An antibody Fv against a DUF1476 domain-containing protein from Polymorphobacter

The binder covers a mostly helical surface of the target, where aromatic and aliphatic side chains lie among charged ones, with a short loop at one edge. All structures and binding effects here are computed estimates that experiments would have to confirm.

Target: MTTFDEREAGFEAKFTHDADVEFRIVARANKLLGTWAAGKLGMTPEASEDYARTVVHAEFEKAGHQGVFDKIFSDLAVRGIGISAADVRAAMDATQAEARHQIMDVA

Starting Fv: VH: QVQLQQPGAELVKPGASVKLSCKASGYTFTDYWMHWVKQRPGRGLEWIGRINPKNGETKYNEKFKSKATLTVDKPSSTAYMQLSSLTSEDSAVYYCARGVNNFYGIFRYWGQGTTVTVSS VL: QAVVTQESALTTSPGETVTLTCRSSTGLDDEFNFANWVQEKPDHLFTGLIGGTDYRFPGVPARFSGSLIGNKAALTITGAQTEDEAIYFCALRAGDNAVFGGGTKLTVL

This is the structural model for those sequences.
Amino acid sequence: MTTFDEREAGFEAKFTHDADVEFRIVARANKLLGTWAAGKLGMTPEASEDYARTVVHAEFEKAGHQGVFDKIFSDLAVRGIGISAADVRAAMDATQAEARHQIMDVA
Amino acid sequence: QVQLQQPGAELVKPGASVKLSCKASGYTFTDYWMHWVKQRPGRGLEWIGRINPKNGETKYNEKFKSKATLTVDKPSSTAYMQLSSLTSEDSAVYYCARGVNNFYGIFRYWGQGTTVTVSS
Amino acid sequence: QAVVTQESALTTSPGETVTLTCRSSTGLDDEFNFANWVQEKPDHLFTGLIGGTDYRFPGVPARFSGSLIGNKAALTITGAQTEDEAIYFCALRAGDNAVFGGGTKLTVL
């Protein structure tokens, strides 16, 4: 149905869910990023899961995802992993894109 | 360090309006959304809405869309909530609250609340 | 439309370990449906304690911890103190807002 009412209902339903979708994308992205970084750090699967939670916790410390960046870059740098700030930013961008794909394609 | 300062009390008459203030300090006011929460005894907490101080964008709980209007004054780092057409159901304590970031809806910092009493 | 359910009241004694629980009608997990904990002390003094189910905010005493136990979130106070007598609200995020439980009144005698 392509009536005026159906189009409005569709937009309203989608708009009502956009904040939840954005939250889910951010949460998934941070989980993926934590898993990526845990892999670089050589962690076991159990340790990787715990580490990913600490990446999510870093969102609670600073605005604009800066807490996440600071944590990942510092953790890698302390261990001497040859990952630049640009590489971390690229991983953040890649995990955001992948998270959006995973969340949006399931919906 | 982060502080949200609210007046303690407002006494108002039914049918009137009141404008509640929340003065923020200890952080960059425009970087964080400001949220408002209503508390009545025995009724728990109800989220009213939030405002992005950077651009004035608001979002409201549907229950409060016709009751509350959120604004900010950037120079004074102050958020405002106007409550209109007051009734006894609006007698409550009203809090401003700020999260740790804008995505997770986690209210770490709270004002001390303004008690609004609506009486004839 | 999540419904967040908490015990209405619990009583404990100084030095005891007490656990408050929080259940959501839509479920809880550690990725999308996690709980946050807020403390209200008698003077309308609200303070965030726990975010993301288990992250204790800086400045919150170490005796407070959060966890996910089965389908419930838990706030555990290990070695309760008389100053912990308060109302504890569980909140589930909903986009950029929160859905609050009814609160648990903790009495420490």

H: and L: mark heavy- and light-chain residues, and unprefixed residues are the target's. Numbering is sequential along each chain. Each variant is built on the best design so far and compared with it.

At the start, CDR-H3 and the light-chain loops pack around Phe23 and Phe60, while light-chain residues form salt bridges with Asp20, Arg28, Lys31 and Arg53.

H:Gly105Phe, in CDR-H3, is predicted to improve binding and is kept. Neither residue steadily touches the target. Elsewhere, H:Tyr32 and L:Tyr55 gain contacts with Glu61, while H:Asn101 loses its hydrogen bond to the Glu59 backbone. The effect seems indirect, perhaps because replacing glycine restrains the loop.

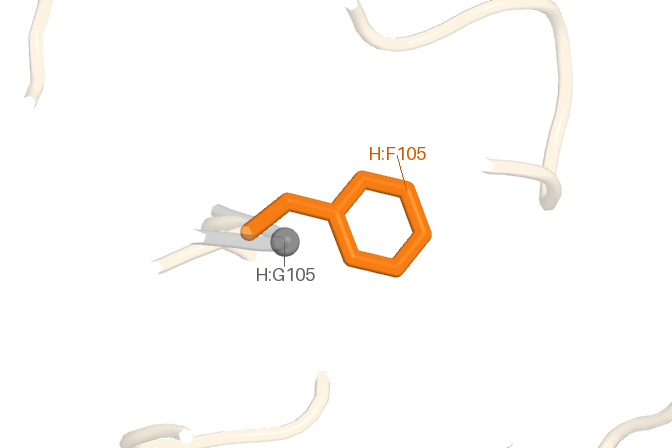
H:Gly105Phe, with the old residue gray and the new one orange; target residues, blue in the close-ups, are too distant to appear here. Dashes in these pictures mark polar contacts in a single prediction; the text follows the consensus of the predictions, so the two can differ.

With H:Phe103Lys and L:Gly52Met, the modelled interaction gets much weaker. The CDR-H3 lysine keeps the phenylalanine's contacts with Glu22 and Phe23 but loses Val26. In CDR-L2, methionine packs against Val56 and Phe60, yet nearby L:Asp54 loses its hydrogen bond to His57. Either a charge beside nonpolar surface or crowding could be responsible.

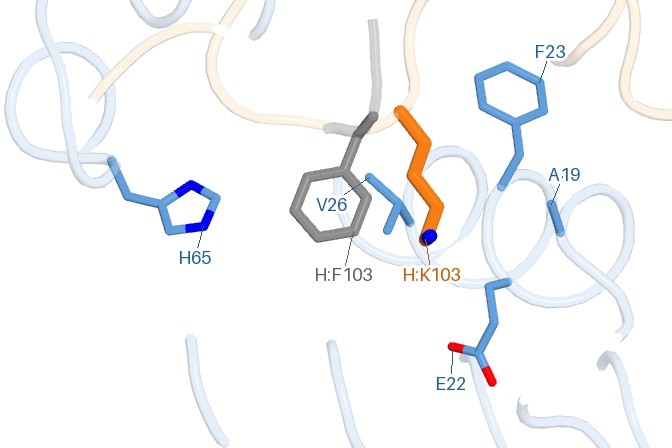
H:Phe103Lys with Ala19, Glu22, Phe23, Val26 and His65.

L:Arg93Asn, in CDR-L3, is predicted to destabilize the complex. Arginine forms a salt bridge with Asp20 and lies against Phe23. The short, neutral asparagine loses the bridge and only grazes the ring, suggesting that charge and reach matter here.

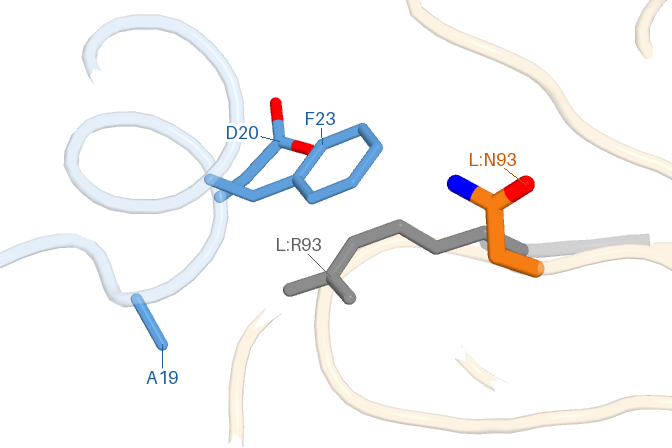
L:Arg93Asn with Ala19, Asp20 and Phe23.

Pairing H:Tyr104Arg with L:Tyr55Phe is predicted to impair binding severely. H:Tyr104 packs against Phe23, Val56, Glu59 and Phe60 and hydrogen-bonds to Asn30, while L:Tyr55, in CDR-L2, uses its hydroxyl to bond with Glu61. The variant cannot be placed reliably on the target, so its new contacts are unknown.

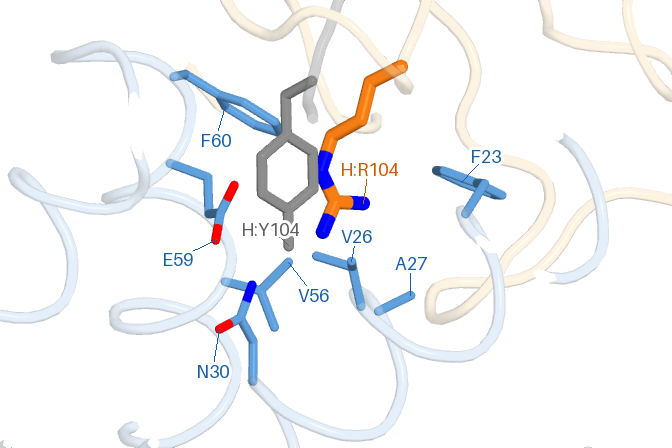
H:Tyr104Arg with Phe23, Asn30, Val56, Glu59 and Phe60.

The modelled interaction gets weaker with H:Tyr32Asp and H:Asn101Ile. In CDR-H1, aspartate gives up the tyrosine's hydrogen bond to the Glu61 backbone and makes no steady contact. Isoleucine merely brushes Ala63 and Gly64, which probably offers little compensation.

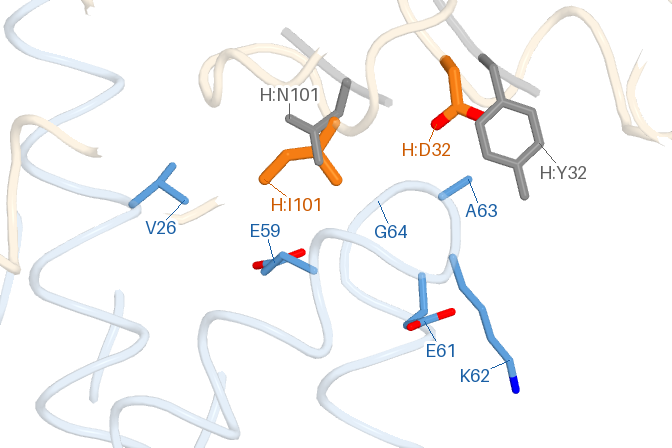
H:Tyr32Asp and H:Asn101Ile with Glu59, Glu61, Ala63 and Gly64.

H:Val100Leu and H:Ile106Leu together are predicted to impair binding. Both CDR-H3 positions still pack against Phe60, but the H:Tyr32 hydrogen bond, the H:Tyr104 contact with Val56 and the L:Arg93 salt bridge disappear. Even conservative changes of shape may disturb the fit elsewhere.

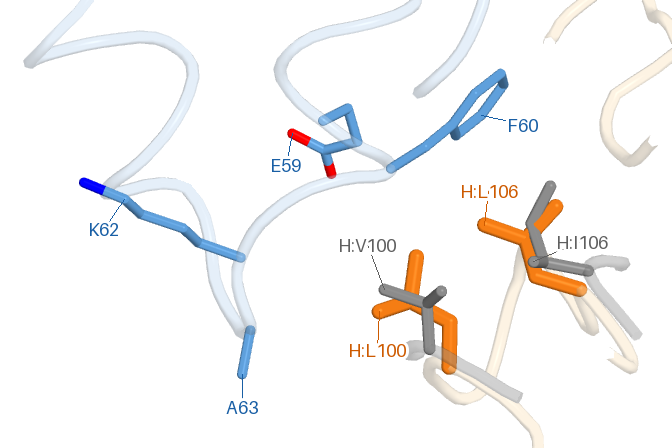
H:Val100Leu and H:Ile106Leu with Glu59, Phe60, Lys62 and Ala63.

H:Asn101Ala with L:Phe34Leu, in CDR-L1, is predicted to stabilize the complex, and both swaps carry forward. The old residues only graze Glu59 and Val56, respectively, and the new ones make no steady contact. H:Asn102 gains a hydrogen bond to the Glu59 backbone, and H:Lys59 and H:Phe103 reach Ala19, though H:Phe103 leaves Val26. Smaller side chains may let their neighbors settle.

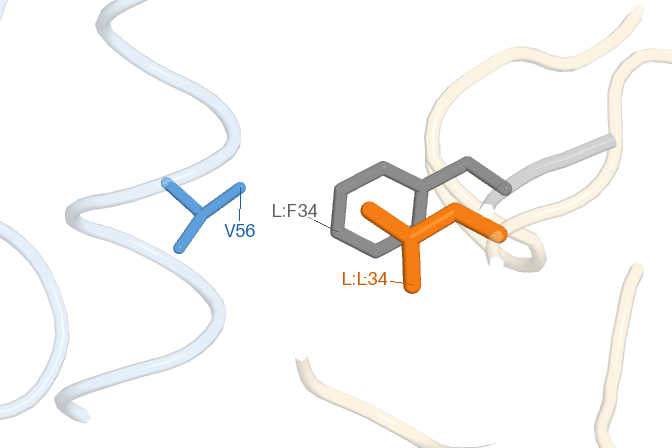
L:Phe34Leu with Val56.

For H:Tyr32Trp plus L:Tyr55Gln, the modelled interaction is far weaker. Tryptophan trades a hydrogen bond to the Glu61 backbone for packing against Phe60, Glu61 and Lys62. Glutamine still touches His57 and Phe60 and hydrogen-bonds to His57, but loses Glu61. The new contacts apparently cannot replace what the tyrosines supply.

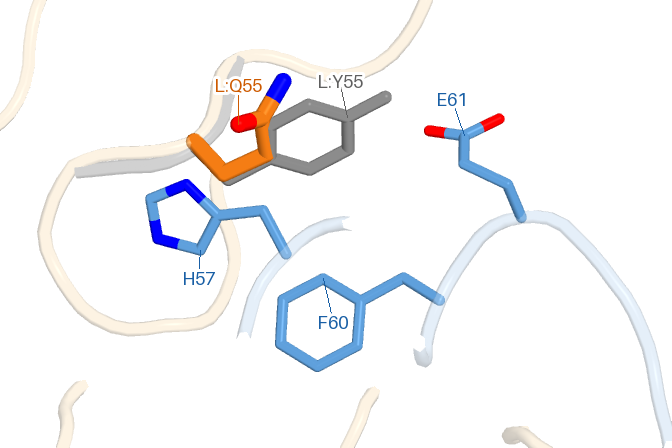
L:Tyr55Gln with His57, Phe60 and Glu61.

Combining H:Asn52Tyr, H:Val100Leu and H:Asn102Tyr is predicted to improve binding, and all three are kept. H:Tyr52, in CDR-H2, has no steady target contact, and H:Leu100 meets Phe60 as valine does. In CDR-H3, H:Tyr102 exchanges asparagine's hydrogen bonds to Glu59 for packing across Glu22, Val26, Glu59 and His65. The pose shifts, bringing H:Trp33 onto Ala19, H:Ala101 onto Ala63 and H:Phe103 onto Ala27. This variant alone cannot apportion the gain.

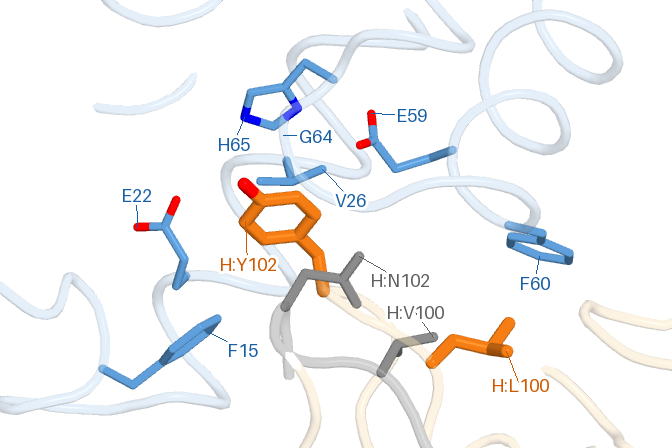
H:Asn102Tyr and H:Val100Leu with Glu22, Val26, Glu59, Phe60 and His65, the old binder overlaid on the new pose.

H:Phe105Leu, H:Ile106Thr and L:Arg93Lys together are predicted to destabilize the complex greatly. H:Phe105 by now packs against Phe23, and H:Ile106 against Phe60; their smaller replacements hold neither contact. Lysine preserves the Asp20 salt bridge but also leaves Phe23. Lost packing around the target's phenylalanines is the likely cost.

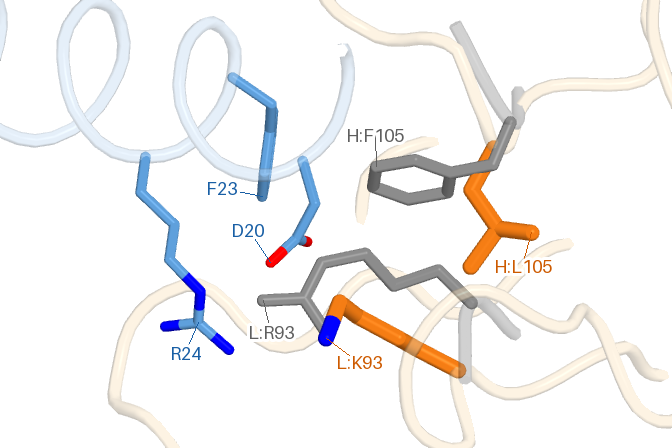
L:Arg93Lys and H:Phe105Leu with Asp20, Phe23 and Arg24.

With L:Gly51Ile and L:Tyr55Met, the modelled interaction weakens sharply, and no dependable binding arrangement emerges. The framework glycine sits close to Phe60, where isoleucine may not fit. Methionine lacks both the ring that L:Tyr55 lays against His57 and Phe60 and its hydroxyl for Glu61.

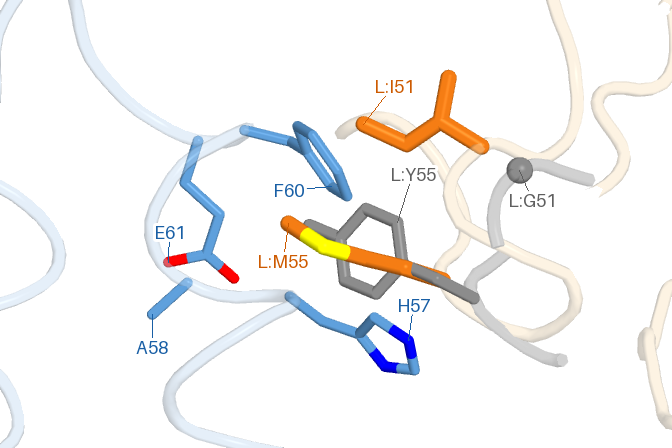
L:Tyr55Met and L:Gly51Ile with His57, Ala58, Phe60 and Glu61.

H:Lys54Leu plus L:Arg93Ile is predicted to impair binding badly. The CDR-H2 position has no steady contact before or after, whereas isoleucine loses arginine's hold on both Asp20 and Phe23. This agrees with the earlier asparagine result, although the heavy-chain swap could contribute.

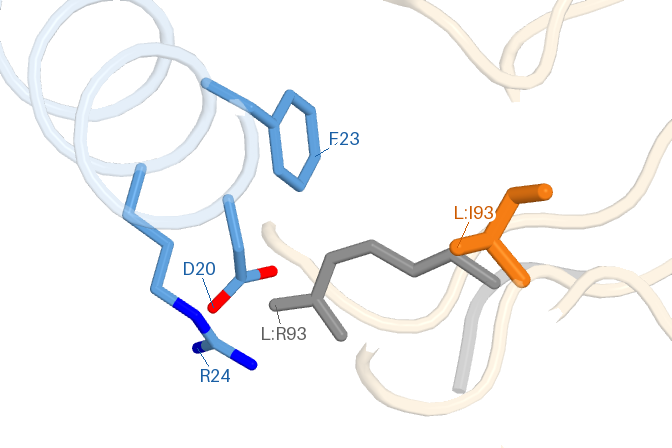
L:Arg93Ile with Asp20, Phe23 and Arg24.

A large predicted destabilization follows H:Trp33Phe with H:Tyr102Arg. The smaller CDR-H1 ring loses Ala19. Arginine gains a salt bridge with Glu59 and a hydrogen bond to His65 but leaves Glu22, and as the pose shifts, H:Phe103 comes off Ala27 and Val56. The added polar bonds apparently do not make up for the packing.

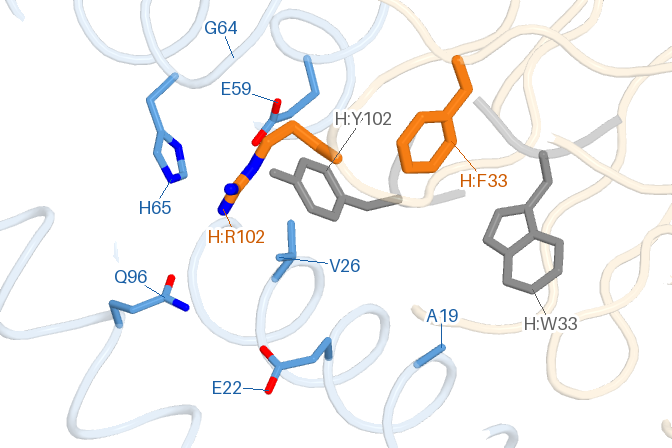
H:Tyr102Arg and H:Trp33Phe with Ala19, Glu22, Val26, Glu59 and His65.

H:Asn55Lys leaves predicted binding essentially unchanged and is not kept. This CDR-H2 asparagine has no steady target contact, and lysine only skims Thr16, consistent with a peripheral position.

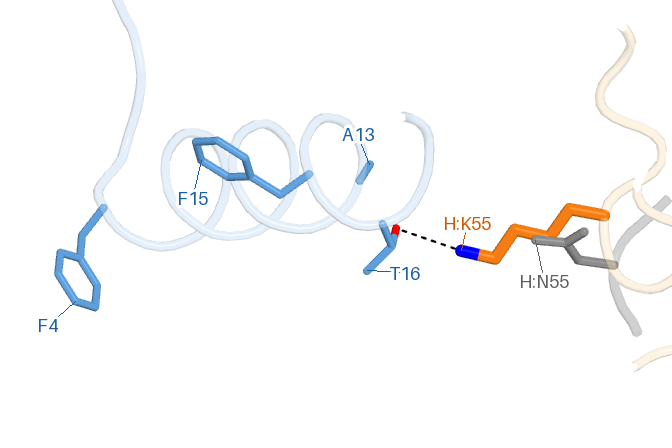
H:Asn55Lys with Phe4, Ala13, Phe15 and Thr16.

Reverting H:Tyr102Asn makes the modelled interaction much weaker. Asparagine recovers its hydrogen bonds to Glu59 but lacks the ring's broad packing. The pose shifts, and H:Trp33 loses Ala19 while H:Phe103 loses Ala27 and Val56. This lone swap shows that H:Tyr102 matters in the model, probably both through its own contacts and by positioning its neighbors.

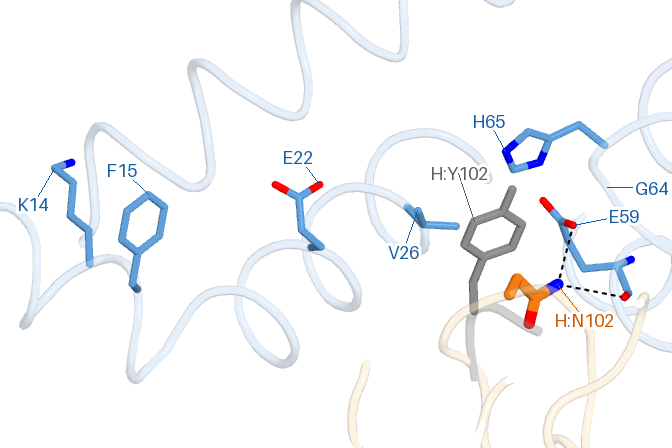
H:Tyr102Asn with Glu22, Val26, Glu59 and His65.

Together, H:Trp33Phe, H:Ala101Asn and H:Phe103Tyr are predicted to impair binding markedly. Ala19 and Ala63 lose their respective contacts with H:Trp33 and H:Ala101. In a shifted pose, H:Tyr103 touches Glu22, Phe23 and Val26, abandoning the phenylalanine's contacts with Ala27, Val56, Glu59 and Phe60, and H:Tyr102 loses much of its packing. The hydroxyl may fit poorly between the helices, but no single swap can be blamed.

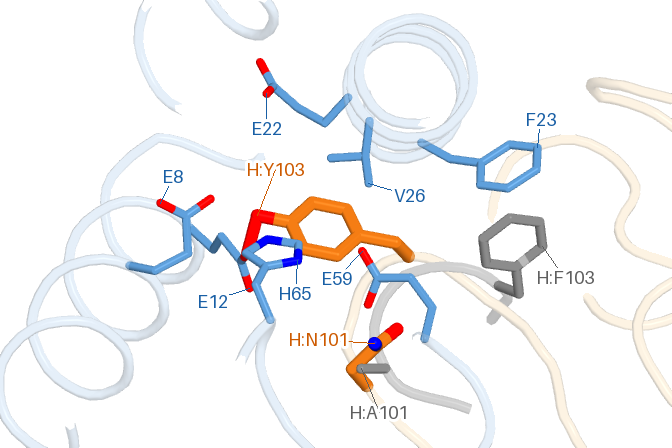
H:Phe103Tyr and H:Ala101Asn with Glu22, Phe23, Val26, Glu59 and His65.

The best design overall carries H:Asn52Tyr, H:Val100Leu, H:Asn101Ala, H:Asn102Tyr, H:Gly105Phe and L:Phe34Leu. Its interface is modelled with confidence, and it is predicted to bind far better than the start.

Final Fv: VH: QVQLQQPGAELVKPGASVKLSCKASGYTFTDYWMHWVKQRPGRGLEWIGRIYPKNGETKYNEKFKSKATLTVDKPSSTAYMQLSSLTSEDSAVYYCARGLAYFYFIFRYWGQGTTVTVSS VL: QAVVTQESALTTSPGETVTLTCRSSTGLDDEFNLANWVQEKPDHLFTGLIGGTDYRFPGVPARFSGSLIGNKAALTITGAQTEDEAIYFCALRAGDNAVFGGGTKLTVL

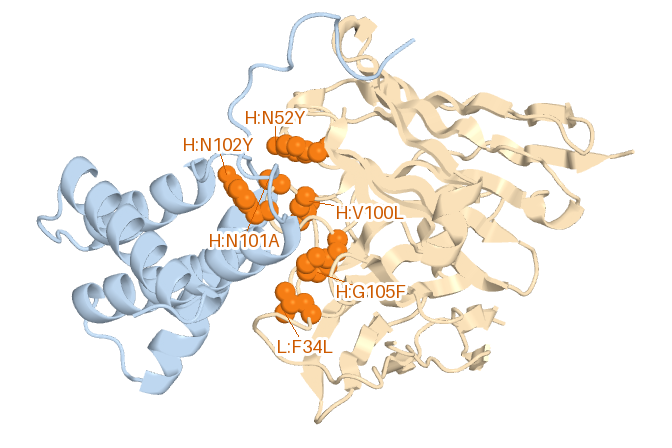
The final complex, with the target pale blue, the binder pale orange and side chains that differ from the start as orange spheres.

The predictions favor aromatic and aliphatic cover over Phe23 and Phe60. H:Phe103 spans both, H:Tyr104, H:Phe105 and L:Phe32 meet Phe23, and H:Leu100, H:Ile106 and L:Tyr55 meet Phe60. Beside them, the patch formed by Glu22, Val26, Glu59 and His65 prefers tyrosine to asparagine at H:102. Around this core, the favored design pairs L:Arg93 with Asp20, L:Glu31 with Arg28 and Lys31, L:Asp54 with Arg53, and both H:Arg108 and the L:Tyr55 hydroxyl with Glu61, though of these only L:Arg93 is tested alone.

The predictions argue against short, neutral residues at L:93 and against trading the H:102 ring for hydrogen bonds. More tentatively, since the evidence comes from combined swaps, they discourage positive charges at H:102 to H:104, bulk at L:Gly51 or L:Gly52, and replacing H:Trp33 or L:Tyr55.